# Reading a Nanobody Interface on a DUF3211 Protein

One leucine on a strand of our target offers a binder two things: a hydrophobic side chain to rest against and a backbone to hydrogen-bond with. The target is a DUF3211 domain-containing protein from Thermofilum sp., and the binder is a nanobody.

Target sequence: MQNFRLANPEALVDIYRRVAQEAAPAKNVSRGGADLRKLDEAGSNLELVITYVYKPGRFAKEKTVVAVVPVKRAENGVFVGEVGATVIRVLSMKKGNLEEEWSGSLEEAKAQLPEVVGAFEADMEALTKTLSKRS

Starting nanobody: QVQLVQSGGGLVQAGGSLRLSCAASVRIFSLLSMGWYRQAPGKQRELVADITGDGRANYADSGKGRFTISRDNAKNTVYLQMNRLKPEDTAVYYCHARLPYNPNLHAWGQGTQVTVSS

In silico complex, binder last:
Amino acid sequence: MQNFRLANPEALVDIYRRVAQEAAPAKNVSRGGADLRKLDEAGSNLELVITYVYKPGRFAKEKTVVAVVPVKRAENGVFVGEVGATVIRVLSMKKGNLEEEWSGSLEEAKAQLPEVVGAFEADMEALTKTLSKRS
Amino acid sequence: QVQLVQSGGGLVQAGGSLRLSCAASVRIFSLLSMGWYRQAPGKQRELVADITGDGRANYADSGKGRFTISRDNAKNTVYLQMNRLKPEDTAVYYCHARLPYNPNLHAWGQGTQVTVSS
Repeated sequence: MQNFRLANPEALVDIYRRVAQEAAPAKNVSRGGADLRKLDEAGSNLELVITYVYKPGRFAKEKTVVAVVPVKRAENGVFVGEVGATVIRVLSMKKGNLEEEWSGSLEEAKAQLPEVVGAFEADMEALTKTLSKRS
Repeated sequence: QVQLVQSGGGLVQAGGSLRLSCAASVRIFSLLSMGWYRQAPGKQRELVADITGDGRANYADSGKGRFTISRDNAKNTVYLQMNRLKPEDTAVYYCHARLPYNPNLHAWGQGTQVTVSS
């Protein structure tokens, strides 16, 4: 899984949204949106947060799956999305409260949530291609 | 499990101030939009203020100009500063967390009584 690179991280969510709109449908998976979070005052440590809705069968409960991709400023000033370092979190409601049902690395999530990870990997591949054409 | 633990509140004279705090016991705090709601006896729970993960605040008319919401992502805590309190502000105040793009995923705090005496 290749990293993506961009100079201006403020454009990242809009570029991702365009990629997601043009993506082929993924079985049992809907795309729920994305956000970019700043983890420090300097804006050197960011996270691209992508939300998927996963329903593995018509009788299964929906699950919300959040992919958190680290996006860090390198010494040359370019931001690098470390796709292989993505953390996958599964969130649900239990007794009226939000619960983190499961979390893991991208590799661990591939075994547990293959359809969601497949959609995520396709989205990241498309994002990487789009960003390399722009830089 | 997401737990929101509230503190602050109590009895205060009209014109006084209180600061409510809500600490979240979750690693995903910075993903969450946080808010304060209140419920007076016999009334429906109503929004007072909310704040996005990156700090954009929104206020209901009832407290606009008097109340300030803020968050400290390092401490996993959201605050409501309430100034120039009125007897009409008397209610149970609830901290609320939700995930953006999926409003069905949310959590509530236990509630804190605020009583403003005339």

That leucine is target Leu98. Numbering runs sequentially along each chain, without an antibody scheme. All structures and outcomes here are computed rather than measured, so real binding may differ. Each trial makes substitutions in the reference, the best nanobody so far, which is replaced only when a variant improves on it.

## Trial 1: Gly53Leu/Asp54Asn

Does the Gly53Leu/Asp54Asn variant gain or lose affinity?

Prediction: It gains affinity, and both substitutions are carried forward.

Neither original CDR2 residue holds a steady contact. Leu53 now lies against target Asp35, Arg37 and Val49, while Asn54 only grazes target Asp35 and Leu36. Leucine plausibly covers the valine and the arginine's hydrocarbon stem, although the pair shares the credit.

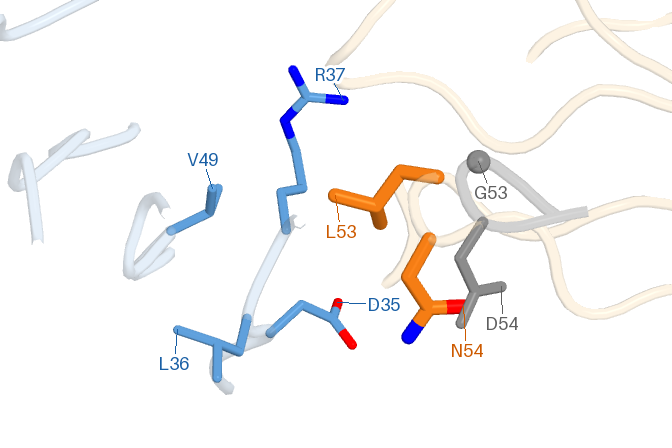
Gly53Leu/Asp54Asn, with old side chains gray, new ones orange, and target Asp35, Leu36, Arg37 and Val49 blue. Here and below, any dashes link polar atoms that lie close in one sampled model; a bond that most other predictions lack is treated as absent in the text.

## Trial 2: Leu31Phe/Asn104Tyr

Is Leu31Phe/Asn104Tyr a stronger binder?

Prediction: No, it is far weaker.

In the reference, CDR1 Leu31 meets target Val49 and Val68, and CDR3 Asn104 brushes target Met93. The variant cannot be placed reliably. Either ring may be too bulky, but no contacts are available to confirm it.

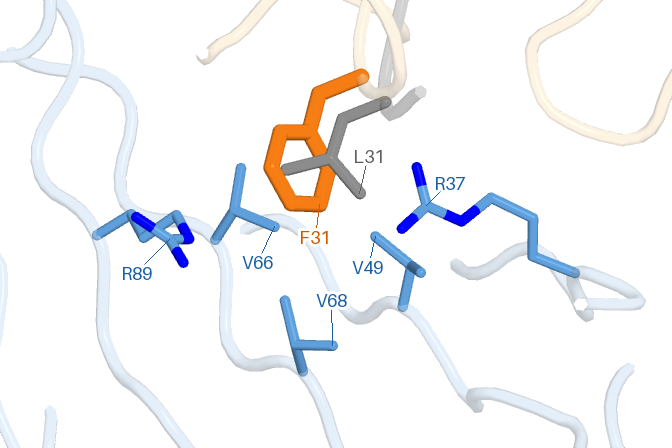
Leu31Phe beside target Arg37, Val49 and Val68.

## Trial 3: Arg27Gly/Leu99Arg

Would you say Arg27Gly/Leu99Arg favours or disfavours binding?

Prediction: It strongly disfavours binding.

CDR1 Arg27 sits near the similarly charged target Arg89, and CDR3 Leu99 rests on target Thr64 and Leu91. The variant has no dependable bound arrangement. Burying a charge at position 99, or loosening CDR1 with glycine, may outweigh any relief from repulsion.

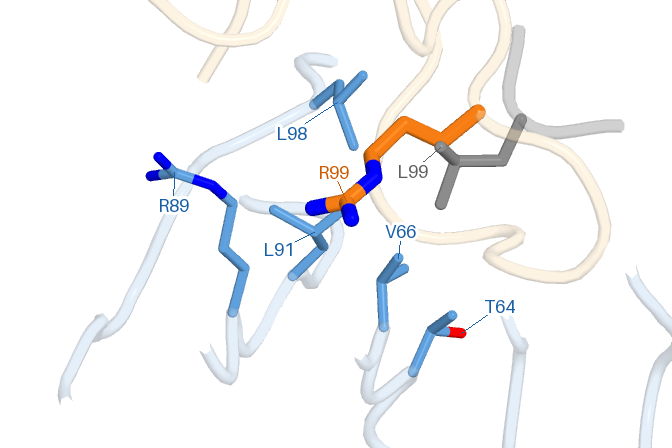
Leu99Arg laid onto the reference pose, near target Thr64, Arg89 and Leu91.

## Trial 4: Leu31Glu/Leu105Ile

Could Leu31Glu/Leu105Ile weaken the interaction?

Prediction: Yes, it likely weakens it greatly.

Binder Leu31 contacts target valines, while CDR3 Leu105 nestles among target Leu91, Ser92, Met93 and Leu98. With both replaced, the docking becomes uncertain. Glutamate brings charge to a nonpolar patch, and isoleucine branches closer to the backbone; either could spoil the fit.

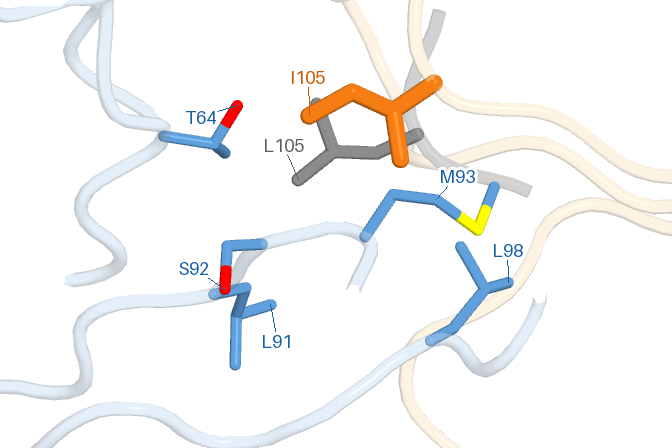
Leu105Ile among target Leu91, Ser92, Met93 and Leu98.

## Trial 5: Leu53Asn/Pro100His

Does Leu53Asn/Pro100His weaken or strengthen binding?

Prediction: It weakens binding.

Binder position 53 trades its packing against target Asp35, Arg37 and Val49 for a hydrogen bond to that aspartate. In CDR3, His100 loses proline's faint touch on the same residue. The new bond apparently fails to repay the lost contacts.

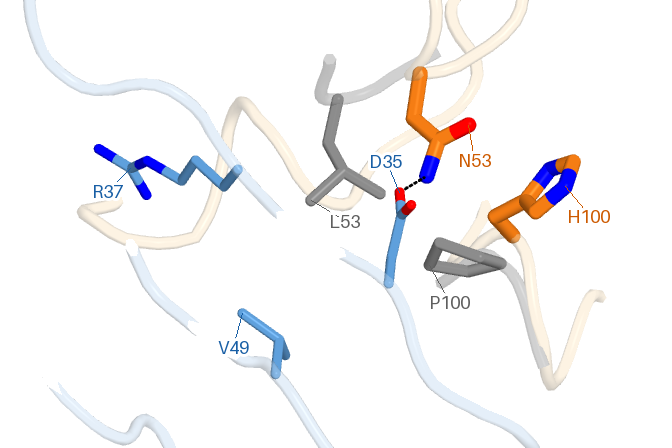
Leu53Asn/Pro100His with target Asp35, Arg37 and Val49.

## Trial 6: Ile28Arg/Leu105Phe

Suppose someone claims that Ile28Arg/Leu105Phe binds better than the reference. Do you agree?

Prediction: Disagree; it binds far worse.

CDR1 Ile28 and CDR3 Leu105 both lean on target Leu91 and Leu98, and Ile28 also reaches target Glu100. Arginine might pair with that glutamate, yet no convincing complex emerges. Added charge or bulk probably disrupts this hydrophobic cluster.

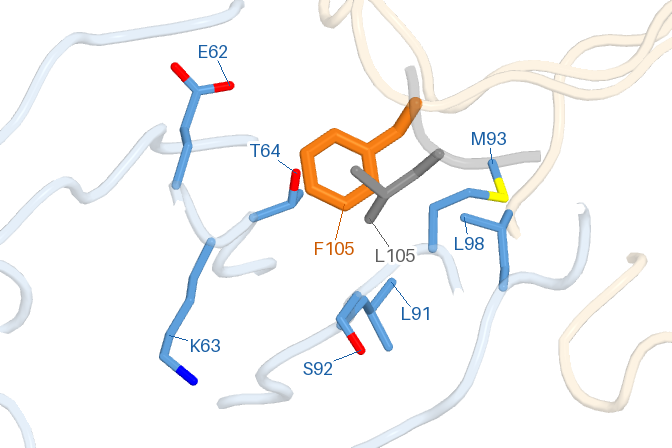
Leu105Phe near target Thr64, Leu91, Met93 and Leu98.

## Trial 7: Leu99Met/Pro100Lys

Is affinity gained or lost with Leu99Met/Pro100Lys?

Prediction: Neither; it is about unchanged, and the reference stays.

In CDR3, Lys100 forms a salt bridge with target Asp35, which proline hardly reaches. Met99 keeps leucine's contact with target Leu91 but loses target Thr64. A gain and a loss may cancel.

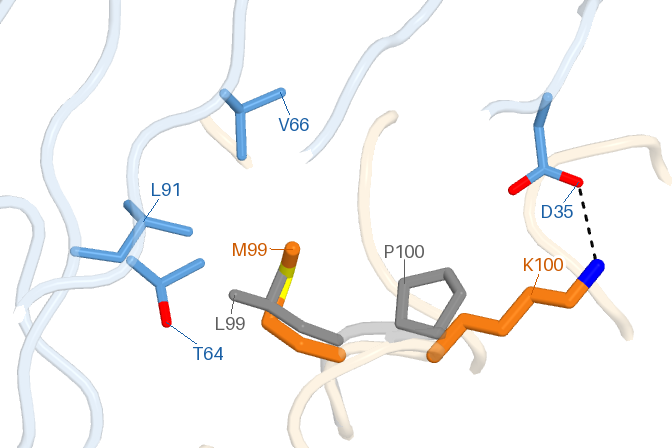
Leu99Met/Pro100Lys with target Asp35, Thr64 and Leu91.

## Trial 8: Tyr101Phe

Does Tyr101Phe make a stronger binder?

Prediction: No, a weaker one.

Either ring at this CDR3 position lies across target Gly32 through Asp35 and Thr51, where the glycines leave backbone accessible. Removing the hydroxyl costs hydrogen bonds to target Arg17 and the Ala34 backbone. Since packing persists, polar bonding appears to matter here.

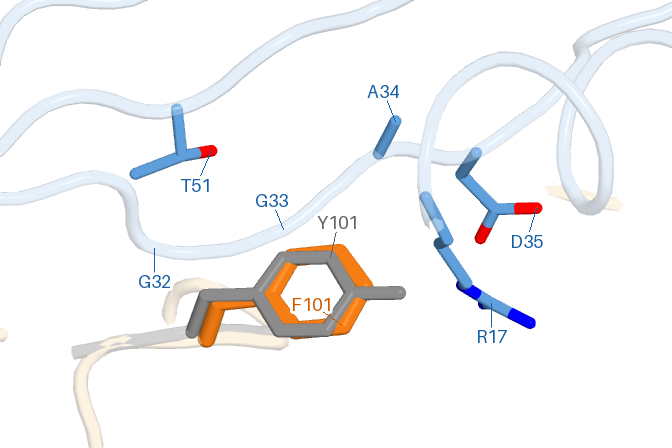
Tyr101Phe beside target Arg17, Gly32, Gly33, Ala34 and Thr51.

## Trial 9: Leu53Asn/Asn54Leu

Does Leu53Asn/Asn54Leu favour or disfavour binding?

Prediction: It disfavours binding heavily.

The swap takes leucine from its seat on target Asp35, Arg37 and Val49 to a CDR2 position that scarcely meets the target, and no trustworthy pose remains. The hydrophobic side chain seems useful only when precisely placed.

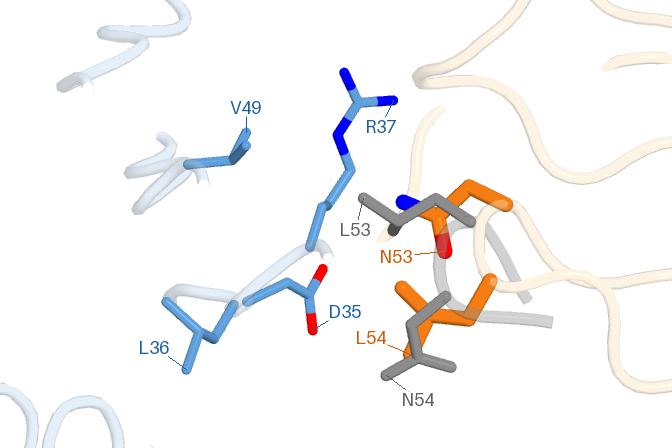
Leu53Asn/Asn54Leu with target Asp35, Leu36, Arg37 and Val49.

## Trial 10: Pro100Arg/Ala107Leu

Could Pro100Arg/Ala107Leu weaken the interaction?

Prediction: Unlikely; it should strengthen it. Both substitutions join the reference.

In CDR3, Arg100 turns a marginal contact with target Asp35 into a salt bridge, despite approaching the positive target Arg17. Leu107 settles on target Asn97 and Leu98, where alanine has no lasting contact. Binder Gln3 also replaces Val2 in bonding to the target Leu98 backbone. A similar salt bridge brings no net gain in trial 7, hinting that Leu107 contributes, but neither substitution is isolated.

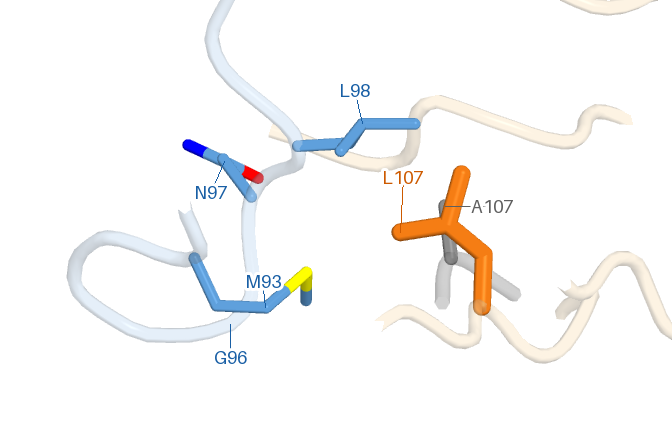
Ala107Leu near target Met93, Gly96, Asn97 and Leu98.

## Trial 11: Leu53Ser/Leu107Ala

Does Leu53Ser/Leu107Ala weaken or strengthen binding?

Prediction: It weakens binding sharply.

Binder Ser53 loses target Asp35 and only skims Arg37, while binder Ala107 hardly reaches target Asn97 and Leu98. The nanobody's Val2 takes over from Gln3 again. Shrinking both leucines probably removes too much packing, though their shares cannot be separated.

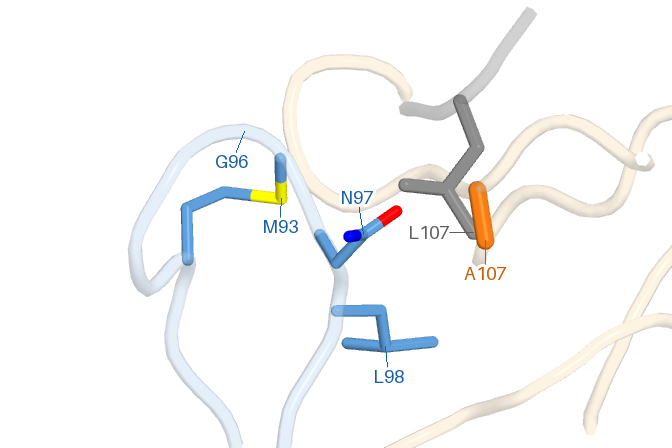
Leu107Ala near target Met93, Gly96, Asn97 and Leu98.

## Trial 12: Tyr101His

Here is a claim: Tyr101His binds better than the reference. Agree or disagree?

Prediction: Agree; it binds better and becomes the reference.

Histidine keeps the ring packing and the hydrogen bond to the target Ala34 backbone, while exchanging the bond to target Arg17 for one to the Gly32 backbone. Binder Asn102 gains a hydrogen bond to target Glu62, and binder Arg100 no longer crowds target Arg17. Together with the phenylalanine result, this suggests a preference for a ring that can bond to backbone.

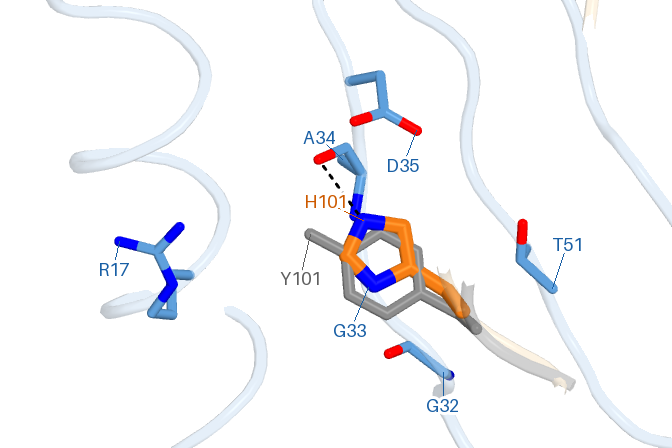
Tyr101His beside target Arg17, Gly32, Gly33, Ala34 and Thr51.

## Trial 13: Asn58Thr

Does the Asn58Thr variant gain or lose affinity?

Prediction: Neither; affinity is essentially unchanged, so Asn58 stays.

Neither side chain at this CDR2 position steadily engages the target. Binder Leu31 loses contact with target Arg37, at no evident cost.

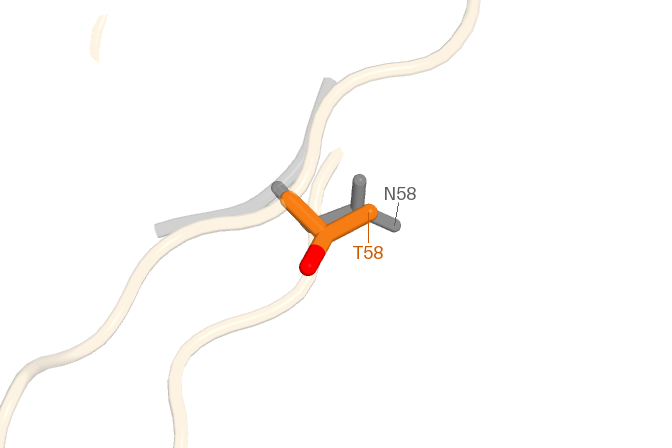
Asn58Thr, with no target residue close enough to draw.

## Trial 14: Ala57Thr

Is Ala57Thr a stronger binder?

Prediction: No, it binds about as well and is not kept.

Like alanine, threonine finds no stable target partner from this part of CDR2, which probably explains the indifference.

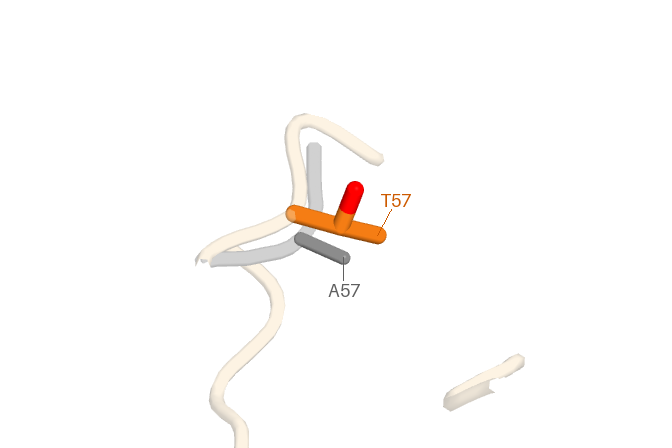
Ala57Thr, with no target residue near enough to show.

## Trial 15: Gly55Asp/Asn104Val

Would Gly55Asp/Asn104Val favour or disfavour binding?

Prediction: It does neither, and the reference stands.

CDR2 position 55 remains without steady contact. In CDR3, Val104 merely brushes target Met93, and the hydrogen bonds from binder Asn104 and Asn102 to target Glu62 disappear. Binder Leu31 and Leu53 also leave target Arg37. The contacts do not explain why these losses are tolerated.

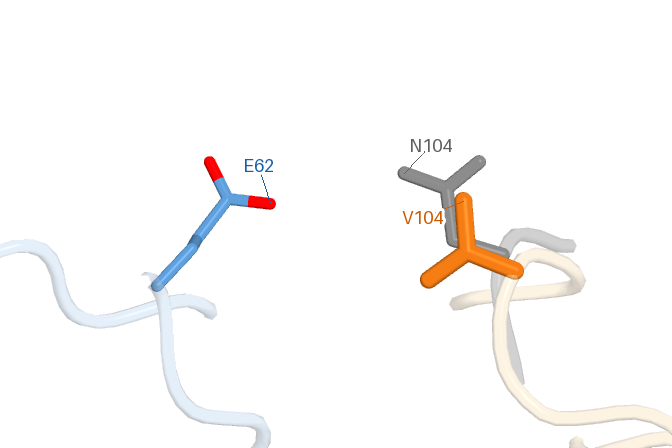
Asn104Val beside target Glu62.

## The resulting design

The best design comes from trial 12 and carries Gly53Leu/Asp54Asn/Pro100Arg/Tyr101His/Ala107Leu. It is predicted to bind far better than the starting nanobody, with a confidently modelled interface.

Final nanobody: QVQLVQSGGGLVQAGGSLRLSCAASVRIFSLLSMGWYRQAPGKQRELVADITLNGRANYADSGKGRFTISRDNAKNTVYLQMNRLKPEDTAVYYCHARLRHNPNLHLWGQGTQVTVSS

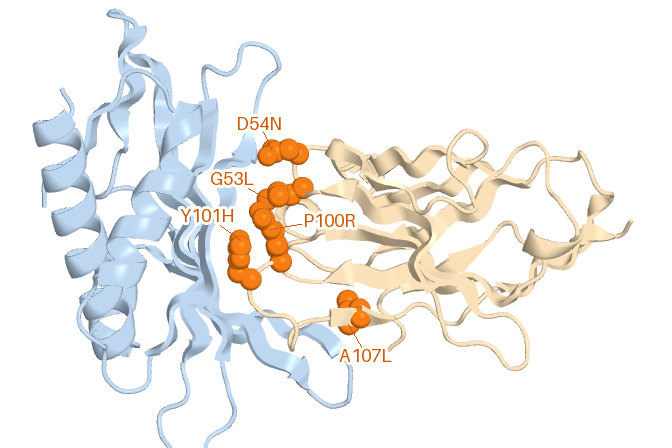
The final complex, with the target pale blue, the binder pale orange and side chains that differ from the start as orange spheres.

## What does this target want?

The predictions favour aliphatic side chains on two patches. Binder Ile28, Leu105 and Leu107 gather around target Leu98 and its neighbours, while binder Leu31 and Leu53 cover the region of target Asp35, Arg37 and Val49. They also favour a hydrogen-bonding ring at binder position 101, histidine being the best tried, against target Gly32 through Ala34. A positive residue at binder position 100 pairs with target Asp35, although its separate benefit is unproven.

The predictions argue against charge or aromatic bulk in the aliphatic patches and against shrinking or displacing their leucines, with the caution that this evidence comes from paired substitutions. They also disfavour a purely nonpolar ring at binder position 101, and show little to gain from the substitutions tried at binder positions 55, 57 and 58.